The target is a nuclear transport factor 2 family protein from Hyphomicrobiales.

Target sequence: MIYEHGLIMAEGDFVMVHGRFSGNGRAAAFVAVDIVRLENGVLAEHWDVLQDEATQAGSASGLPMFGATFPA

Starting nanobody, numbered sequentially along the chain: QVQLVESGGGLVQAGGSLRLSCAASGRTISNMIMGWFRQAPGKERDIVAAIGSNPRYTYYADSVKGRFTISRDNAKNTVYLQMNSLKPEDTAVYYCNAMDKNPDTRRFDFSWGQGTQVTVSS

Predicted structure:
Amino acid sequence: MIYEHGLIMAEGDFVMVHGRFSGNGRAAAFVAVDIVRLENGVLAEHWDVLQDEATQAGSASGLPMFGATFPA
Amino acid sequence: QVQLVESGGGLVQAGGSLRLSCAASGRTISNMIMGWFRQAPGKERDIVAAIGSNPRYTYYADSVKGRFTISRDNAKNTVYLQMNSLKPEDTAVYYCNAMDKNPDTRRFDFSWGQGTQVTVSS
Repeated sequence: MIYEHGLIMAEGDFVMVHGRFSGNGRAAAFVAVDIVRLENGVLAEHWDVLQDEATQAGSASGLPMFGATFPA
Repeated sequence: QVQLVESGGGLVQAGGSLRLSCAASGRTISNMIMGWFRQAPGKERDIVAAIGSNPRYTYYADSVKGRFTISRDNAKNTVYLQMNSLKPEDTAVYYCNAMDKNPDTRRFDFSWGQGTQVTVSS
């Protein structure tokens, strides 16, 4: 499985990372958001949310979920 | 396991510049999110900047935007923090950080350097 990350954001003790998981044996990759909470430099909590990456045909917004281009 | 060693800290007058380096060993950092955090006396350790494996993706705390630049050189397995227009409020221990996503568990593993002191005099 390959992980690619995109946008990195932070607020207070939280760091949020936009990412993409591929190479999982599926036709569609997962687009993920990971949220990490740090306490004094120690990882205290971690959540992720995953969704199948939309193709252009399946996109309601007309915009890619990750990167600049739709997957094939 | 990745080991991180910071260098380049020191004493500098306000308005001056410093360049911090973070040399990584044990593992390549090319697929990791790299960051700089800082801790001033009596304060918690706060994120300063982060850079993705794709260096187009960066994060900067509001207090350092426009003054600090994070960069990486994967061939040297090294991350940098260029600090310009330094202020006394930037005085802190600066820590290099590596965030490595484990694809099997979907967890981030965090690694830290020992820190390098930056002191900005008025």

Every structure and every effect on binding described here is computed, not measured in an experiment.

## Step 1: CDR2 and position 107

Is N54G+Y57L+Y59I+R107K predicted to be affinity-enhancing, affinity-reducing or affinity-neutral?

Prediction: Affinity-reducing. The starting nanobody remains the template, the best design so far on which each step builds. Its CDR2 tyrosines Y57 and Y59 cover the target strand from G6 to A10, while N54 and R107 only graze the target. The variant cannot be placed reliably, so its contacts are unknown. Losing the broad aromatic rings may matter, but no replacement is tested alone.

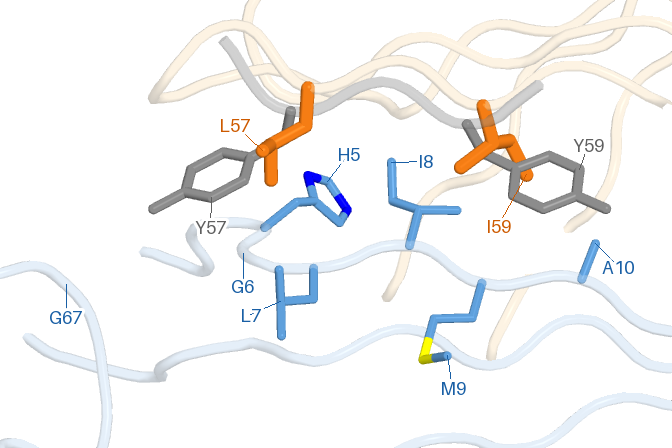
Y57L and Y59I beside target residues H5 to A10, with old side chains in gray, new ones in orange and the target's residues in blue. Only one of the repeated predictions is pictured each time, with dashes for its possible hydrogen bonds; a bond that most other predictions lack is treated as absent in the text.

## Step 2: All three loops

Where does I33G+Y57Q+Y59F+F110H belong: predicted stronger binder, weaker binder or no change?

Prediction: A much weaker binder, so the template stays. Binder I33 normally rests against target H5 and V17, and binder F110 against target V36, L38 and L43. Glycine removes a side chain and histidine is more polar, so both plausibly cost hydrophobic packing. With no dependable model of the complex, their effects cannot be separated from those of the tyrosine replacements.

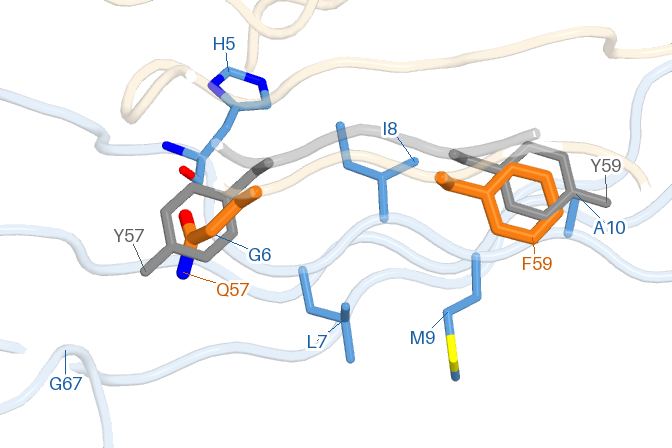
Y59F and Y57Q along the target strand from H5 to A10.

## Step 3: Position 31 in CDR1

Claim: N31T is predicted to bind better than the template. Agree or disagree?

Prediction: Disagree; it is about equal and is not kept. Binder N31 has no consistent contact, whereas T31 forms a backbone hydrogen bond to target H5. Binder I33 also reaches target I8, and binder Y59 bonds to the backbone of target A10. Added contacts need not improve a design.

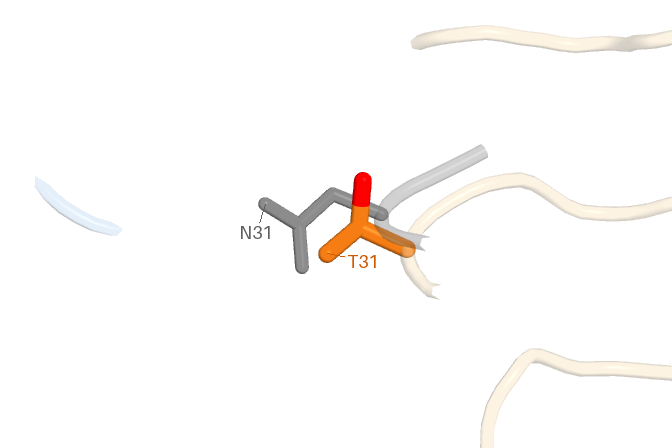
N31T, with no target residue near enough to be drawn.

## Step 4: Positions 32, 52, 59 and 108

Quick check on M32L+G52L+Y59N+F108H: predicted gain, loss or wash?

Prediction: A large loss, and the template stands. Binder F108 lies against target V17, D34, V36 and H46, and binder Y59 spans target I8 to A10. Both become smaller and more polar, while leucine adds bulk at binder position 52, close to target H5 and I8. Any of these could hurt, and the variant has no trustworthy placement to show which.

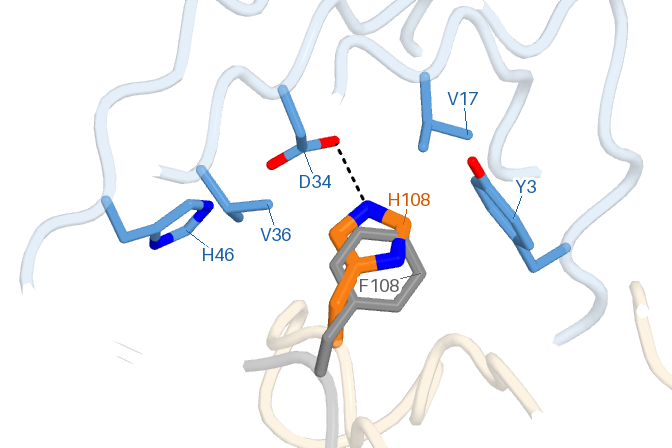
F108H among target Y3, V17, D34, V36 and H46.

## Step 5: Position 110 in CDR3

How would you categorise the computed effect of F110I: affinity-enhancing, affinity-reducing or affinity-neutral?

Prediction: Affinity-neutral, so the template keeps F110. The ring touches target V36, L38 and L43, while isoleucine reaches only L43. A smaller hydrophobic side chain appears to be enough at this nonpolar patch.

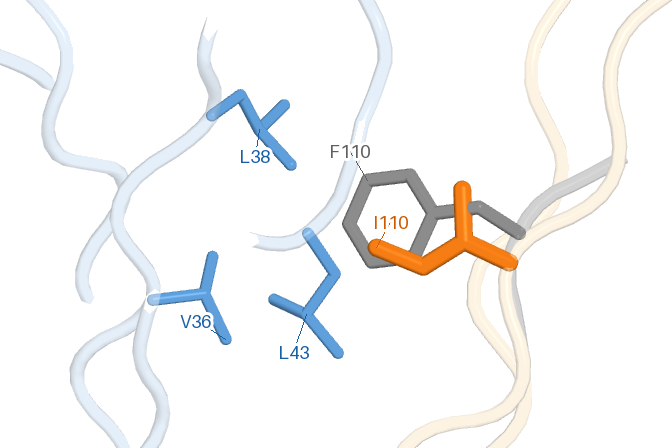
F110I next to target V36, L38 and L43.

## Step 6: CDR2 and position 101

Which bin fits S53I+Y57N+Y59F+K101R: predicted stronger binder, weaker binder or no change?

Prediction: Weaker binder, and it is set aside. In the template, S53 hydrogen-bonds to target H5, and K101 lies along target Y3 and F21 while forming a salt bridge with D34. Isoleucine lacks serine's hydroxyl, asparagine gives up the ring at 57, and arginine keeps the charge in a different shape. The variant's position on the target is uncertain, so the cause stays open.

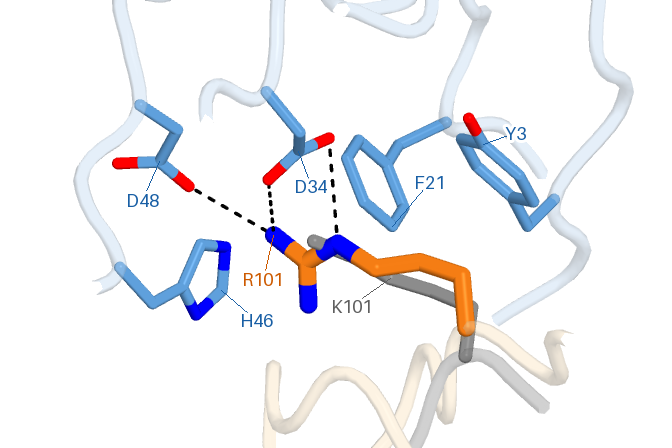
K101R near target Y3, F21, D34, H46 and D48.

## Step 7: Position 57 in CDR2

Claim: Y57D is a better predicted binder than the template. Agree or disagree?

Prediction: Agree, and Y57D enters the template. Tyrosine contacts target G6 and L7, whereas aspartate keeps only G6. Binder Y59 gains a hydrogen bond to the backbone of target A10, which may help. However, binder F108 loses target H46, binder F110 loses target V36, and binder D46 approaches the like-charged target D13. The contacts do not clearly explain the improvement.

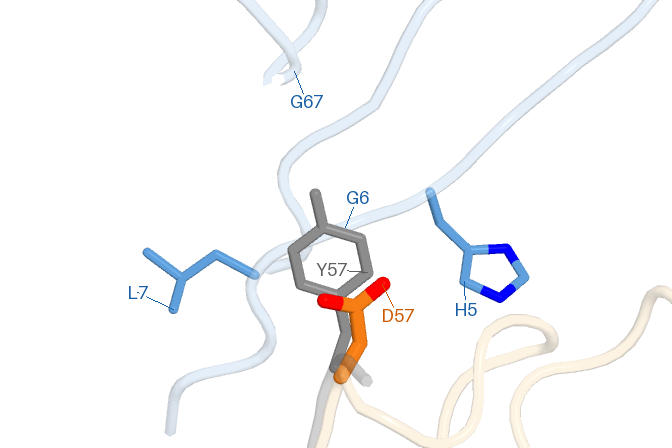
Y57D beside target H5, G6, L7 and G67.

## Step 8: Position 33 in CDR1

Is I33L expected to be a gain, a loss or a wash?

Prediction: A large loss, so I33 stays. Leucine keeps the contacts with target H5 and V17 and adds I8. Elsewhere, binder S53 loses a hydrogen bond to target H5, and binder F108 shifts from target Y3 toward V36 and H46. Leucine branches farther from the backbone than isoleucine, and that difference in shape may unsettle the neighbouring loops.

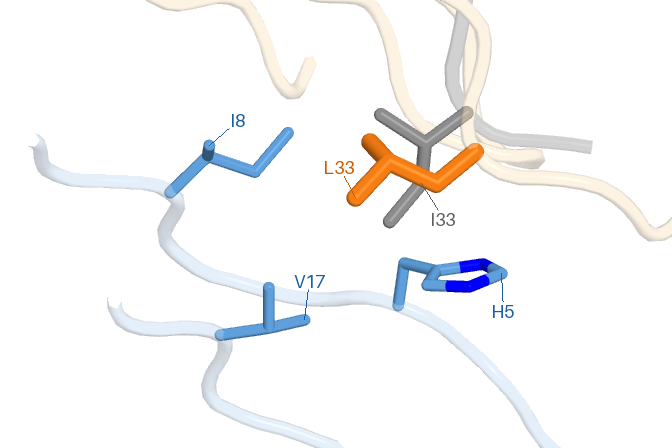
I33L against target H5, I8 and V17.

## Step 9: Position 52 in CDR2

Is G52S modelled as affinity-enhancing, affinity-reducing or affinity-neutral?

Prediction: Affinity-reducing, and the template is unchanged. Glycine only skims target H5 and I8, while serine settles against H5. Binder K101 gains a salt bridge with target D48 and packing against target D34, and binder F108 regains target H46. These additions look favorable and do not account for the result.

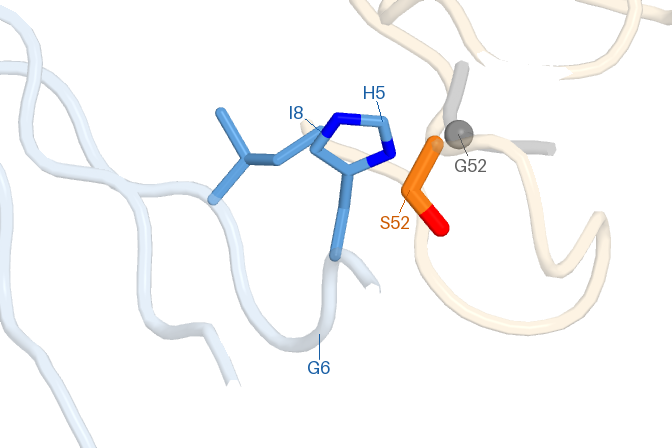
G52S near target H5, G6 and I8.

## Step 10: Position 99 in CDR3

How does M99F sort: predicted stronger binder, weaker binder or no change?

Prediction: Weaker binder, so M99 is retained. Methionine has no lasting target contact here, and phenylalanine merely brushes target V15. Binder N31 gains a backbone hydrogen bond to target H5, and binder F108 trades target Y3 for V36 and H46. The rigid ring may disturb its neighbours while adding little packing of its own.

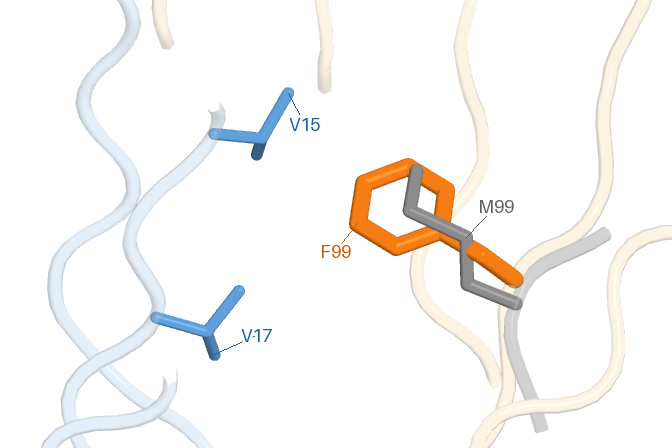
M99F near target V15 and V17.

## Step 11: Neighbouring pairs in CDR2 and CDR3

Claim: G52L+S53W+R106Y+R107Y improves on the template's predicted binding. Agree or disagree?

Prediction: Disagree; it is far worse and is dropped. Binder R106 forms a salt bridge with target D48 and leans on F21 and L50, while binder S53 hydrogen-bonds to target H5. Tyrosine cannot supply the charge at 106, and leucine and tryptophan together may crowd CDR2. Both ideas are tentative, since no reliable bound arrangement emerges.

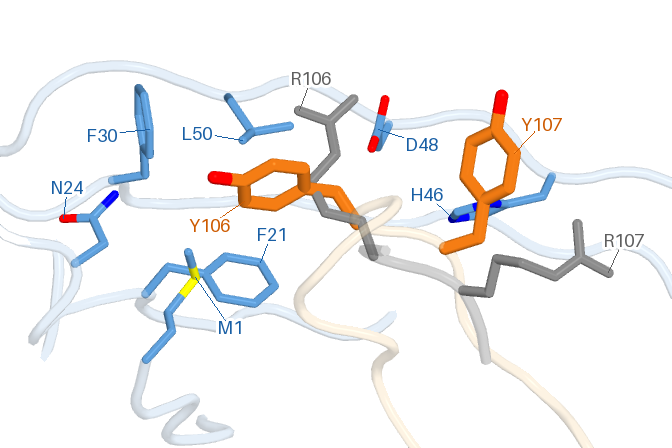
R106Y and R107Y with target residues including F21, H46, D48 and L50.

## Step 12: Position 104 in CDR3

Quick check on D104Q: computed gain, loss or wash?

Prediction: A wash, and D104 stays. Both side chains make only glancing contact with target M1. Removing the negative charge seems to matter little at this edge of the interface.

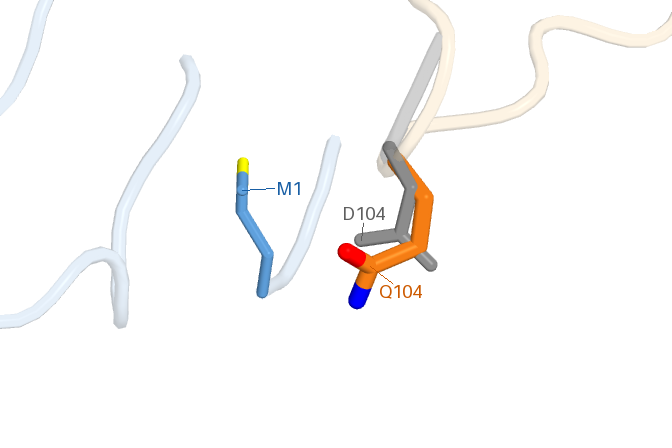
D104Q beside target M1.

## Step 13: Position 108 in CDR3

Which predicted category fits F108Y: affinity-enhancing, affinity-reducing or affinity-neutral?

Prediction: Affinity-reducing, so F108 remains. Phenylalanine contacts target Y3, V17 and D34, but tyrosine keeps only D34. Binder S53 loses its hydrogen bonds to target H5, although binder Q39 and R45 gain bonds to target N40. The added hydroxyl may fit poorly in this partly hydrophobic site and shift the nanobody.

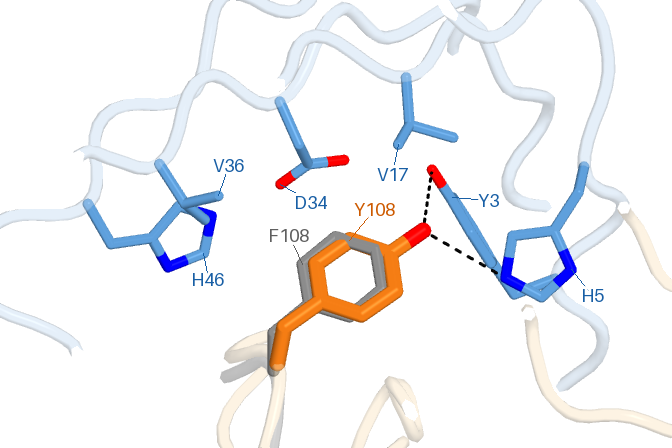
F108Y among target Y3, H5, V17, D34, V36 and H46.

## Step 14: Positions 52, 57, 101 and 110

Where does G52S+D57Y+K101M+F110I fall: predicted stronger binder, weaker binder or no change?

Prediction: Stronger binder, and all four replacements enter the template, undoing Y57D. Binder S52 hydrogen-bonds to the backbone and side chain of target H5, while binder S53 gives up its bonds there. The restored Y57 covers target G6 and L7. Binder M101 keeps lysine's packing against target Y3 and F21 without the D34 salt bridge, and binder I110 holds target L43 but loses L38.

On earlier templates, G52S alone is unfavorable, F110I is neutral, and aspartate beats tyrosine at 57. The replacements may therefore depend on one another. K101M is never tested alone and cannot take the credit.

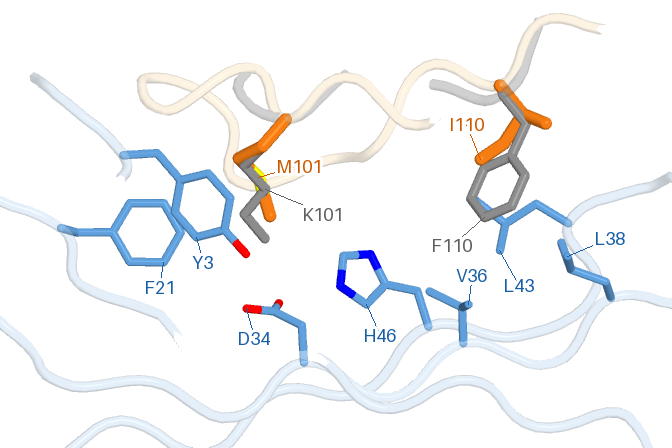
K101M and F110I with target residues including Y3, F21, D34, L38 and L43.

## Step 15: Position 53 in CDR2

Claim: S53M is expected to bind better than the template. Agree or disagree?

Prediction: Agree, and it is carried forward. In this template S53 hardly meets target H5. Methionine lies against target E4 and H5 and makes a backbone hydrogen bond to H5, and binder S52 gains packing there too. With S52 supplying the hydroxyl, position 53 may be free to use a longer, flexible side chain.

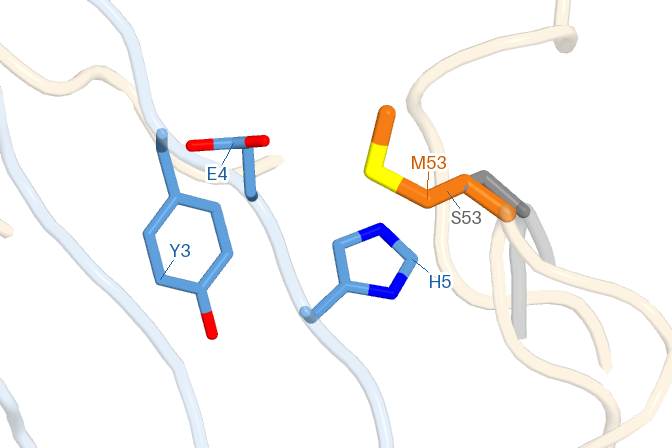
S53M beside target Y3, E4 and H5.

## Step 16: Position 32 in CDR1

Does M32Y give a predicted gain, a loss or a wash?

Prediction: A wash, so M32 is kept. Methionine and tyrosine both just graze target H5, suggesting that the ring finds no additional target surface to cover.

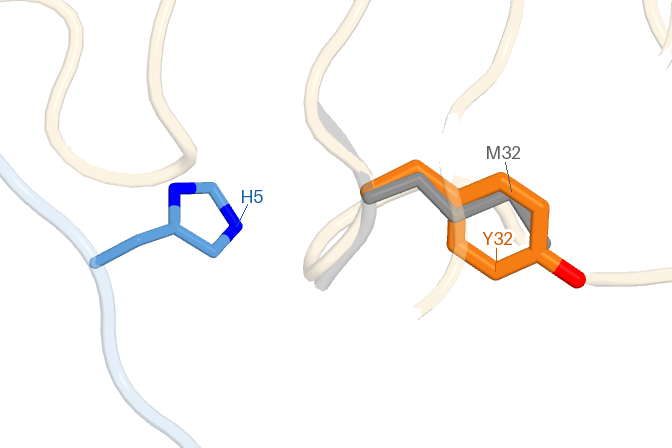
M32Y near target H5.

## Step 17: Asparagine at position 52

Is S52N predicted to be affinity-enhancing, affinity-reducing or affinity-neutral?

Prediction: Strongly affinity-reducing, and S52 stays. Asparagine preserves the hydrogen bonds to the backbone of target H5 and G6, but loses the bond to the H5 side chain and the packing against G6. Binder M53 also loses target E4. The site seems to suit serine's short reach better than a larger amide.

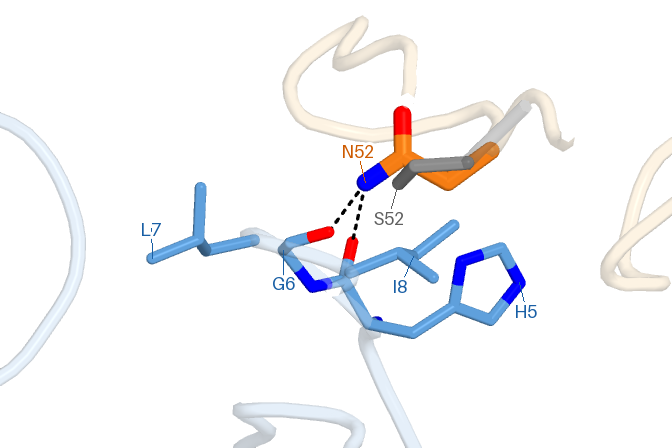
S52N alongside target H5, G6, L7 and I8.

## What this target wants

The best design is the template from step 15, which carries G52S+S53M+K101M+F110I. It is predicted to bind far better than the start, and its interface is modelled with confidence.

Final sequence: QVQLVESGGGLVQAGGSLRLSCAASGRTISNMIMGWFRQAPGKERDIVAAISMNPRYTYYADSVKGRFTISRDNAKNTVYLQMNSLKPEDTAVYYCNAMDMNPDTRRFDISWGQGTQVTVSS

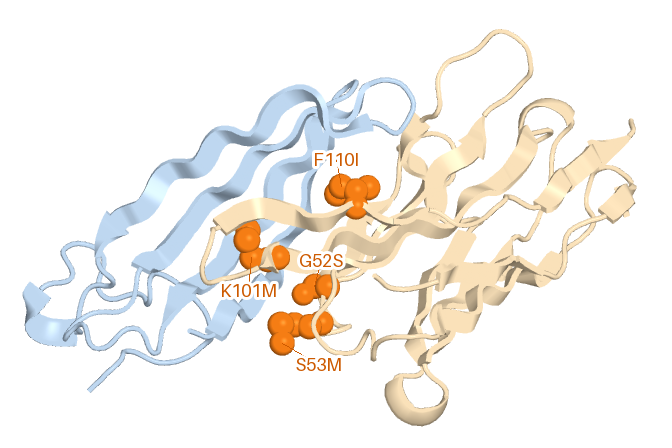
The whole final complex, with the target in pale blue, the binder in pale orange and the side chains that differ from the start as orange spheres.

The predictions favor a CDR2 that follows the target strand from E4 to A10. In the final combination, a small serine at 52 hydrogen-bonds to target H5 and G6, methionine at 53 covers target E4 and H5, and tyrosines at 57 and 59 continue along the strand. Aspartate at 57 is favored in the starting context, so that ring is not essential. In CDR1, isoleucine is preferred at 33, against target H5 and V17.

In CDR3, the predictions favor phenylalanine at 108, near target D34, V36 and H46. The best design also has a long nonpolar side chain at 101 against target Y3 and F21, and arginine at 106 paired with target D48, though neither is tested in isolation. Position 110 accepts phenylalanine or isoleucine against target L43. Framework residues F37, I47 and W112 contact target L38, A10 and G41 respectively and are never varied.

The predictions argue against side chains larger than serine at 52, against phenylalanine at 99, and against the seemingly mild I33L and F108Y. The single replacements at 31, 32 and 104 make little difference. Serine at 52 is favored only alongside other changes, so judge each replacement on the template that will carry it.